A phenylalanine on one of the target's helices lies beside a β-strand, and the starting design gathers side chains around its ring while pairing with that strand. The target is a transposase IS801/IS1294 domain-containing protein from Alphaproteobacteria, and the design is an 87-residue minibinder. All structures and changes in binding here are computed, not measured.

Target: MPGQACRDWLAARQDELLPVAYFHVVFTLPAEIAAIAFQNKAVMYTILFKAAAETLRTIAADPKHLGAQIGLIAVLHSWGQTLTYHPHLHCIVPGGGISPDGTRWISCRPGLFLPVRVLSCLFRCRFLEELRVAHNAGHLGFFGDLAHLDTFL

Starting design: MRETIIALFFNNRLFIFFYDGGISIKKLFKLFLVMLRYQILAKNGDDDEEVERLEEEIRELIEELGDVDDEELQELLEAFRRRVRRR

Predicted starting complex, target first:
């Protein structure tokens, strides 16, 4: 009975929401990019959130991987242990999502979310593409030690 | 001391807002999972007790979340409240 199976699924997920059903994915910026981000926080943080969300959405939707439409919560931390500016994005992603037709929950296999190397590669491509677009649109400033980088992006 | 920026991705929409410690991230994420479940059942025309139980849980979670500073997220939560209050 569809209604009973759905209720059993929901109850199990509610009991295990925090430790078992969630995956943590961290995206961070190389030092050179972080320097640009420090001078352009609003633009770069928007790019960071969009690139991360689009990467996770795209790979999760691929039938070769999960085949589902996912949601996520992302939290940005901008500092390191010694007050060094080091932005990194923590994504909290449930281990499943909604089928393409919107009628079923699709769960990840236990302990296996999405391949990290695939996520990393696509994230870098997406981020750099968005960075280039923002630079070409004149949305990035380059000041002080960074003034000469304007011509290399 | 430092502000934390949070993003939520739901229904192919990205919401970005500053976190000031007033929102439980766990409760917010739970609300969206429950809301997804509710949308599936309501779309399929299921009239069982599960739909009513989910509606009550959604109302409780929205109440527990309290005020939200992000204007778009606040509108979404209000839309959720309206959808389940009429039942």
């Amino acid at each position: 009975m569809p209604g009973q199976a759905c209720r059993d699924w929901l109850a199990a997920r509610q009991d295990e929401l925090l430790p078992v059903a969630y995956f943590h994915v961290v995206f961070t910026l190389p030092a050179e990019i972080a320097a640009i981000a420090f001078q352009n926080k609003a633009v770069m943080y928007t790019i960071l959130f969009k690139a991360a969300a689009e990467t996770l959405r795209t790979i999760a939707a691929d039938p070769k991987h999960l085949g589902a439409q996912i949601g996520l919560i992302a939290v940005l931390h901008s500092w390191g242990q010694t007050l060094t500016y080091h932005p990194h994005l923590h994504c909290i992603v449930p281990g499943g999502g909604i089928s393409p037709d919107g009628t079923r929950w699709i769960s990840c296999r236990p302990g296996l979310f999405l391949p990290v190397r695939v996520l990393s590669c696509l994230f870098r491509c997406r981020f750099l593409e968005e960075l280039r677009v923002a630079h070409n649109a004149g949305h990035l400033g380059f000041f002080g030690d960074l003034a000469h980088l304007d011509t290399f992006l | 001391m430092r502000e934390t920026i949070i993003a939520l991705f739901f229904n192919n929409r990205l919401f970005i807002f500053f976190y000031d410690g007033g929102i439980s991230i766990k409760k917010l994420f739970k609300l969206f999972l429950v809301m997804l479940r509710y949308q599936i059942l309501a779309k399929n025309g299921d009239d069982d007790e599960e739909v009513e139980r989910l509606e009550e849980e959604i109302r409780e979670l929205i109440e527990e979340l309290g005020d939200v500073d992000d204007e778009e997220l606040q509108e979404l939560l209000e839309a959720f409240r309206r959808r389940v209050r009429r039942r």

That phenylalanine is the target's Phe49. The binder's first strand runs along target residues Leu72 to Leu76, its second strand helps cover Phe49, and its first helix reaches target Ile73 and Ile98. Each variant is made from, and compared with, the best design so far, called the template.

What happens with I16E/E50R, in the binder's second strand and second helix?

Result: The variant is predicted to bind worse, and its placement on the target is uncertain. Binder Ile16 rested against target Phe49, while binder Glu50 had no lasting contact. A charged glutamate is plausibly a poor neighbor for the ring, though the two swaps cannot be separated.

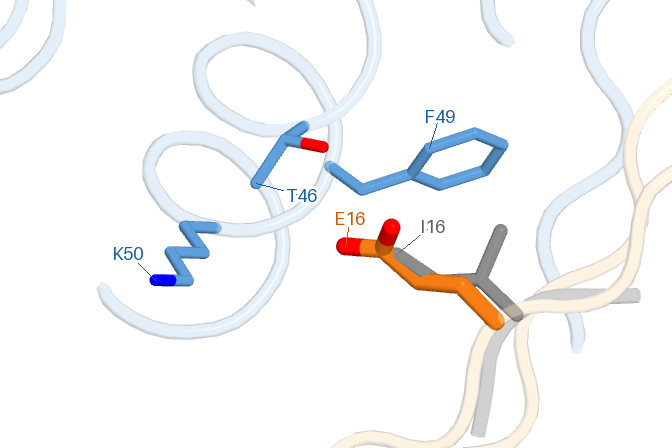
I16E near target Thr46, Phe49 and Lys50, with the old side chain gray, the new one orange and target residues blue. In every panel, a dashed line is a polar contact in that particular model; the text follows the consensus of the predictions, so the two can differ.

How does I16M fare at the same position?

Result: It is predicted to bind better and becomes the template. Methionine keeps the contact with target Phe49 and also reaches Thr46, probably because it is hydrophobic and flexible. Elsewhere, binder Glu3 gains a backbone hydrogen bond to target Ser78, and binder Thr4 gains a hydrogen bond and packing with target His77.

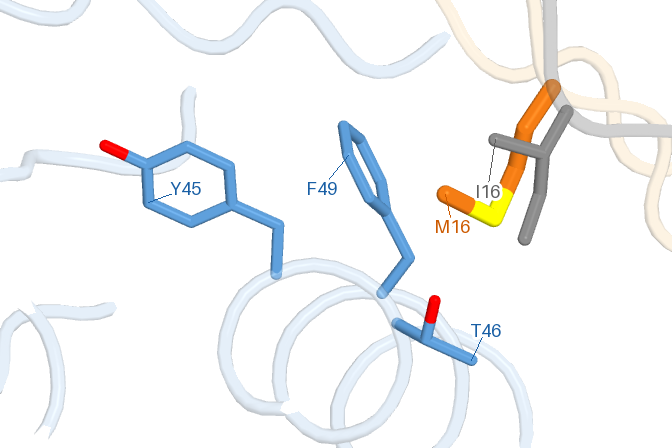
I16M beside target Tyr45, Thr46 and Phe49.

What follows from E3L/I40M, near the binder's N-terminus and in its first helix?

Result: Worse binding is predicted, with no reliable docked structure. In the template, Glu3 bonds to the backbone of target Ser78, and Ile40 sits against target Ile98 and Trp105. Either swap could be responsible.

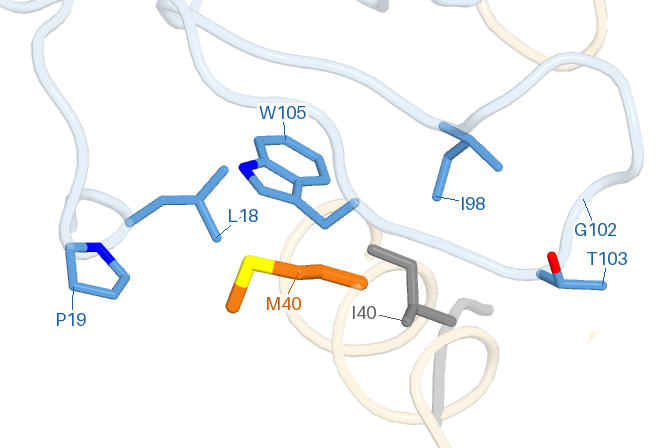
I40M with target Ile98, Thr103 and Trp105.

What about F9L/R37Q/N44M, with one swap in the first strand and two in the first helix?

Result: This variant is predicted to bind far better, and all three swaps enter the template. Binder Leu9 keeps the backbone bond to target Leu72 and the packing with Leu72 and Arg57. It gives up target Ala53, which binder Leu14 now touches, so the smaller side chain may make room for its neighbor.

Binder Arg37 only grazed target Leu17, and Asn44 hydrogen-bonded to the backbone of target Thr103; neither replacement holds a contact. Binder Phe29 gains target Val75, while Phe32 loses target Gly71 and Pro94. These changes do not readily explain so large a gain, and no single swap can be credited.

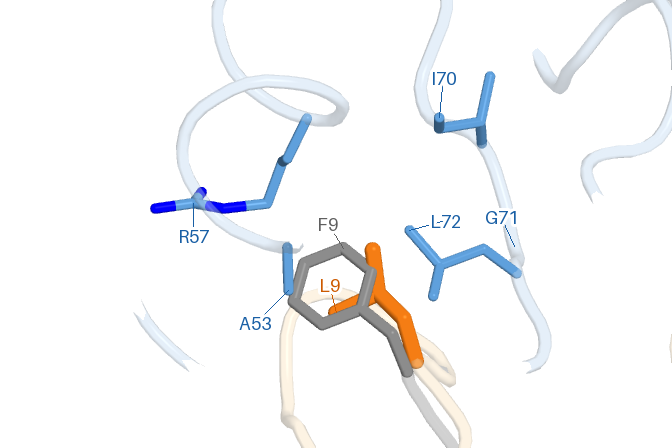
F9L beside target Ala53, Arg57 and Leu72.

How does the template respond to A7R/N12L/K43Y, in its first strand, the following loop and its first helix?

Result: The variant is predicted to bind far worse, and its position on the target is unresolved. Binder Ala7 lay against target Phe49 while bonding to the backbone of Ala74, a spot where arginine may be too large. Binder Asn12 touched target Arg57 and hydrogen-bonded to Gln69, which a leucine side chain cannot do. Binder Lys43 only brushed target Gly102 and Thr103.

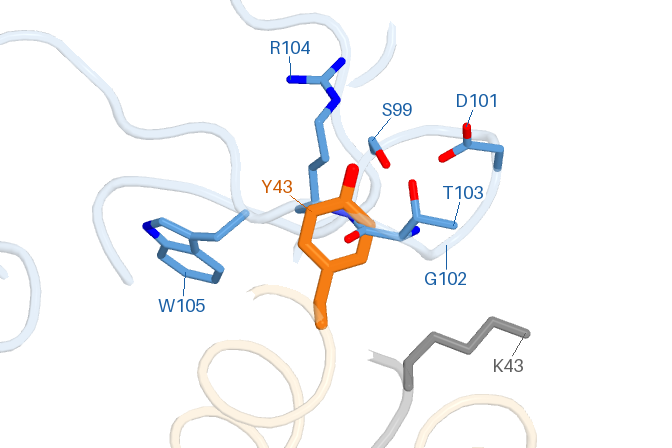
K43Y near target Asp101, Gly102 and Thr103, with the variant laid onto the earlier design's pose.

What does R2K/E3M/I6Y do at the binder's N-terminal end?

Result: Predicted binding is far worse. The old contacts of Arg2 with target Trp79 and Glu3 with target Ser78 vanish, and Thr4 leaves target His77. Binder Tyr6 touches target Val75 as isoleucine did, but binder Phe29 loses that residue. The end of the paired strand appears to loosen, outweighing new packing between binder Ile5 and target Leu76.

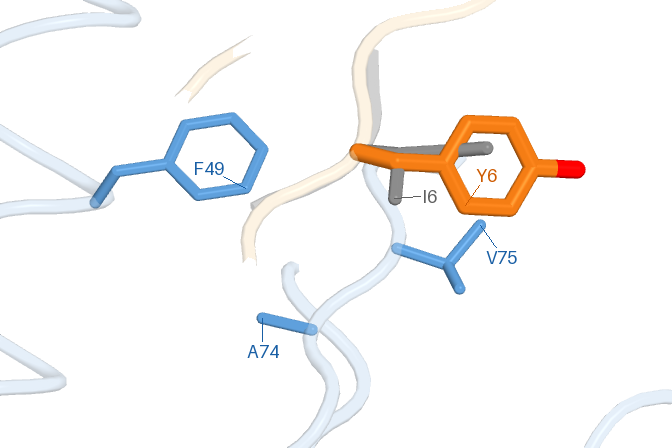
I6Y with target Phe49, Ala74 and Val75.

What is the effect of M16Y/I40Y, in the second strand and first helix?

Result: The pair is predicted to bind far worse. Binder Tyr16 keeps target Phe49 but loses Thr46, and binder Tyr40 touches target Trp105 as isoleucine did. Binder Glu3 and Thr4 lose their hold on target Ser78 and His77. The rigid rings may fit less well than the aliphatic chains they replace.

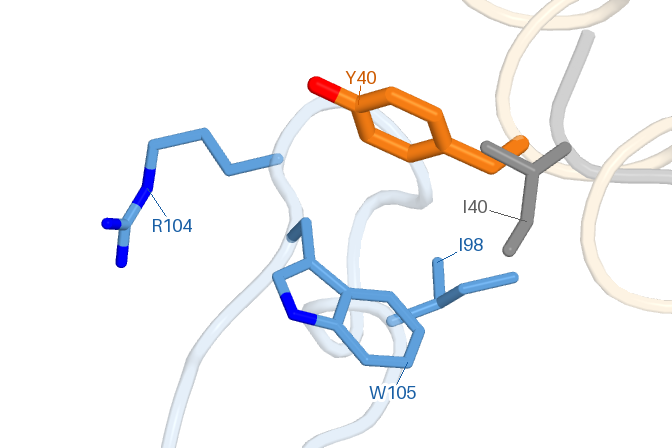
I40Y beside target Ile98, Arg104 and Trp105.

How does F29L/F32L, in the first helix, compare?

Result: It is predicted to bind better, making it the new template. The binder shifts on the target. Its Phe29 touched target Ile73 and Val75, whereas Leu29 meets Tyr22, Ile73 and Ile92. Its Phe32 touched only target Ile73, whereas Leu32 also reaches Gly71, Leu72 and Pro94.

Binder Leu28 now joins in at target Ile73, and Leu36 settles against target Ile98 and Trp105, although Met16 loses target Thr46. Together, the smaller side chains seem to let the helix sit more snugly on this hydrophobic surface.

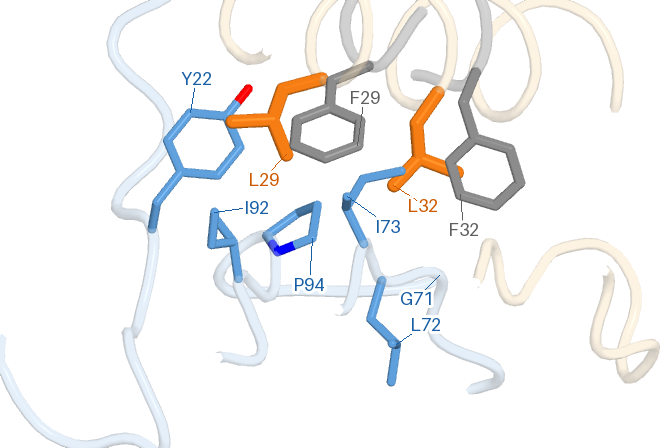
F29L/F32L with target Tyr22, Ile73, Ile92 and Pro94, with the old binder laid onto the new pose.

What comes of A7E/L8V/M44S, in the first strand and first helix?

Result: The prediction is for worse binding. Binder Glu7 keeps alanine's contacts with target Phe49 and Ala74, but brings a charge to the ring, a likely cost. Val8, like leucine, only skims target Leu72 and Ile73, and Ser44 loses a marginal contact with target Thr103. Binder Leu9 leaves target Arg57, and Asn11 replaces Asn12 as the partner of target Gln69.

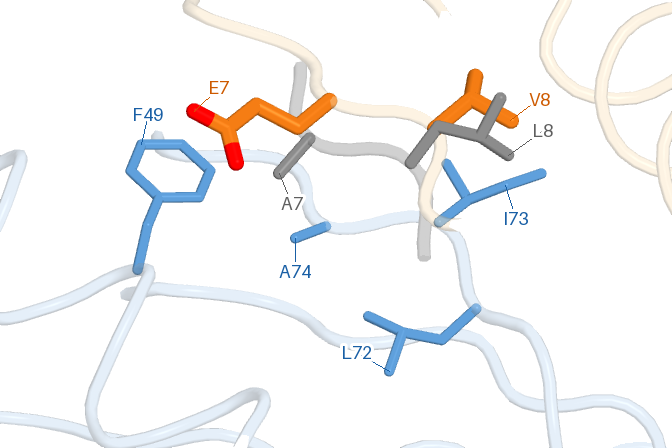
A7E/L8V with target Phe49, Leu72, Ile73 and Ala74.

What happens with the adjacent helix swaps Q39L/I40V?

Result: Predicted binding is about the same, so the template stays. Binder Leu39 touches target Ile98 as glutamine did. The shorter Val40 keeps target Ile98 and Thr103 but loses Arg104 and Trp105, while binder Asn11 gains a hydrogen bond to target Gln69. Gains and losses may cancel.

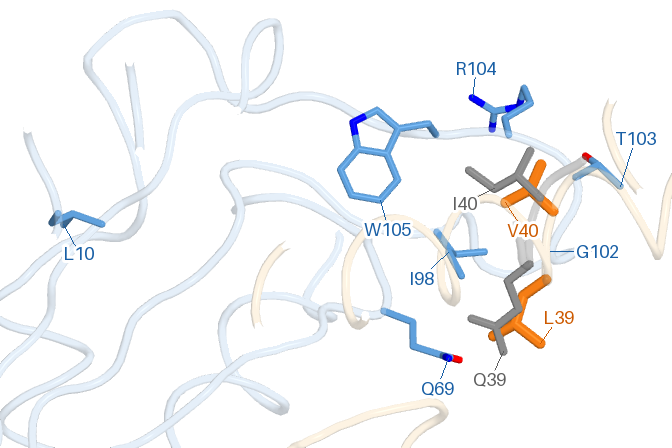
Q39L/I40V near target Ile98, Thr103, Arg104 and Trp105.

What does A79H do in the binder's third helix?

Result: The variant is predicted to bind about as well, and is not carried forward. Neither alanine nor histidine makes a lasting target contact here, which fits the lack of change.

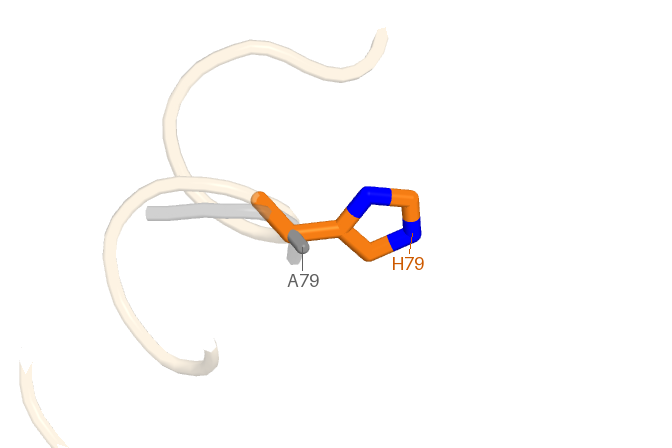
A79H, with no target residue close enough to be drawn.

How does L14F/L36Y, in the second strand and first helix, turn out?

Result: Far worse binding is predicted. Binder Phe14 retains leucine's contacts with target Phe49, Lys50 and Ala53. Binder Tyr36 retains target Ile98 and Trp105 and adds a hydrogen bond to the backbone of Gly71. However, binder Leu9 loses target Arg57, and Asn12 trades target Gln69 for a hydrogen bond to Arg57. The added bulk may displace these neighbors.

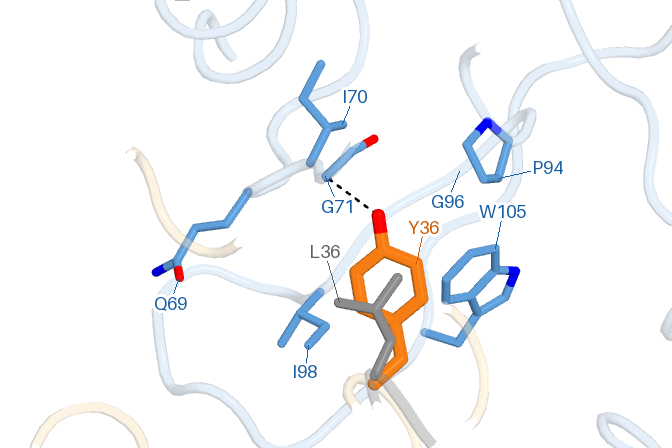
L36Y with target Gly71, Pro94, Ile98 and Trp105.

What about L14K alone?

Result: It is predicted to bind far worse. Binder Leu14 lay across target Phe49, Lys50 and Ala53, whereas lysine merely grazes Phe49. Binder Leu9 and Asn12 both lose target Arg57, and Asn12 also loses its packing with Gln69. The swap removes hydrophobic cover and puts a positive charge near target Lys50 and Arg57, and both probably hurt.

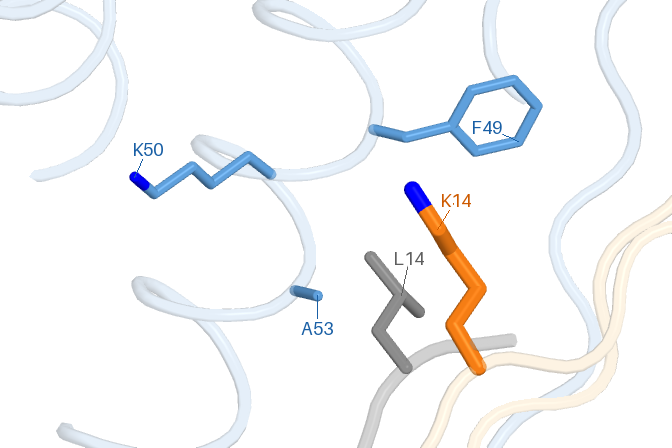
L14K beside target Phe49, Lys50 and Ala53.

What is the effect of Q37H/K43G/M44T in the first helix?

Result: This combination is predicted to bind far worse. Where binder Gln37 had no contact, histidine bonds to the backbone of target Leu17 and touches Leu18. Glycine, however, gives up binder Lys43's hydrogen bond to the backbone of target Asp101 and its packing with Gly102, and may also destabilize the helix. Thr44, like methionine, only brushes target Thr103. Binder Met16 regains target Thr46, while Leu28 loses target Ile73.

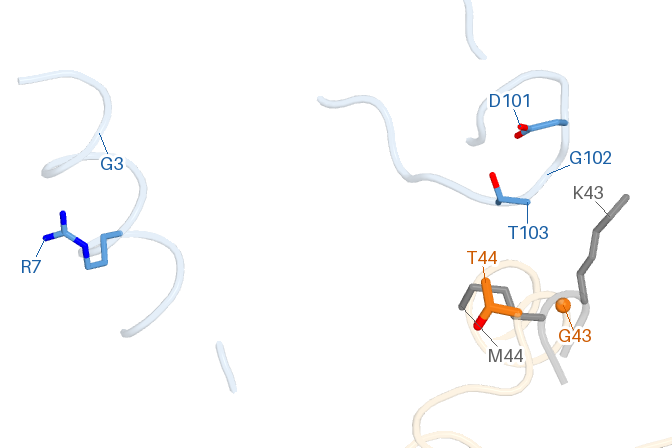
K43G/M44T near target Asp101, Gly102 and Thr103.

How does I40Y behave on its own?

Result: It is predicted to bind worse. Binder Ile40 nestled among target Ile98, Thr103, Arg104 and Trp105, but tyrosine keeps only Ile98. Binder Leu36 loses target Ile98 and Leu14 loses target Phe49, although Leu29 gains target Trp9. The ring appears too bulky for this niche, consistent with the earlier variant containing it.

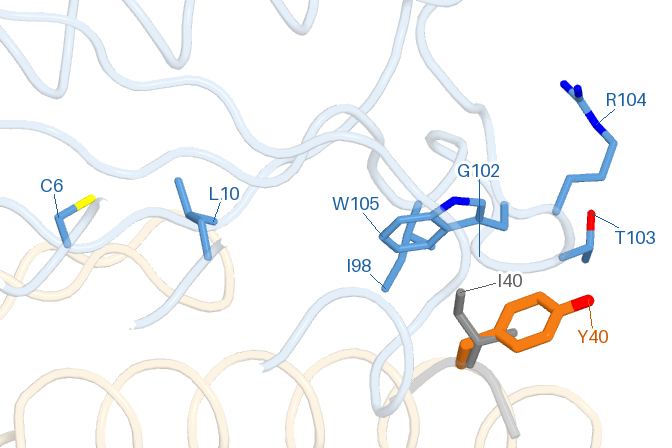
I40Y with target Ile98, Thr103, Arg104 and Trp105.

What follows from E3I/N12L, in the loops on either side of the first strand?

Result: The variant is predicted to bind far worse, with no dependable placement on the target. Binder Glu3 had bonded to the backbone of target Ser78, and Asn12 had touched target Arg57 and hydrogen-bonded to Gln69. Losing the polar side chain at position 12 is a plausible cause, but neither swap was tried alone.

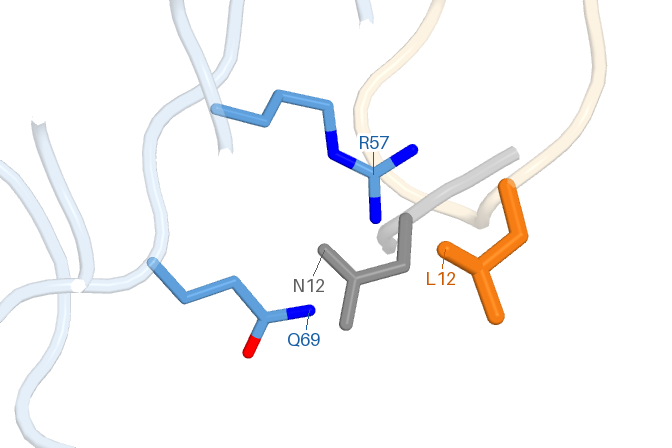
N12L beside target Arg57 and Gln69.

The best design overall carries F9L/I16M/F29L/F32L/R37Q/N44M. It is predicted to bind far better than the starting design, with a confidently modelled interface.

Final design: MRETIIALLFNNRLFMFFYDGGISIKKLLKLLLVMLQYQILAKMGDDDEEVERLEEEIRELIEELGDVDDEELQELLEAFRRRVRRR

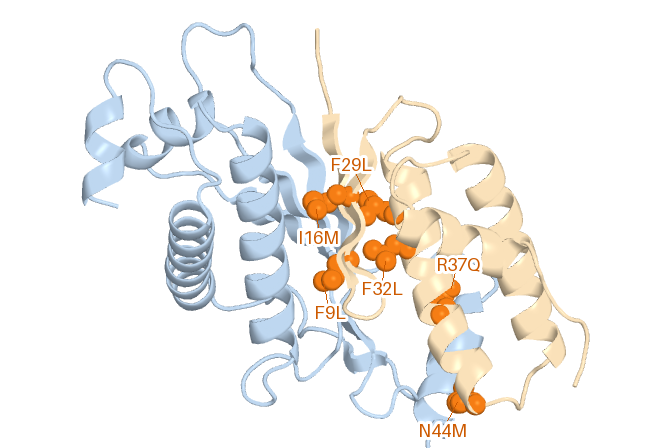
The whole final complex, with the target pale blue, the binder pale orange and side chains that differ from the start as orange spheres.

The predictions favor a binder strand whose positions 3, 5, 7 and 9 pair with the backbone of target Ser78, Leu76, Ala74 and Leu72, with binder Thr4 against target His77. Around target Phe49 they favor nonpolar binder side chains: Ile5, a small Ala7, Leu14 and a flexible Met16. Binder Leu9 and a polar Asn12 cover the edge formed by target Arg57 and Gln69.

On the binder's helix, they favor leucines at 28, 29 and 32 around target Ile73, Leu36 and a compact, branched residue at 40 by target Ile98, and Lys43 reaching the backbone of target Asp101.

The clearest things to avoid are lysine at binder position 14 and tyrosine at 40. With less certainty, since these came in combinations, the predictions also disfavor charges at 7 and 16, added aromatic bulk at 6, 14, 16 and 36, hydrophobic replacements at 3 and 12, and glycine at 43.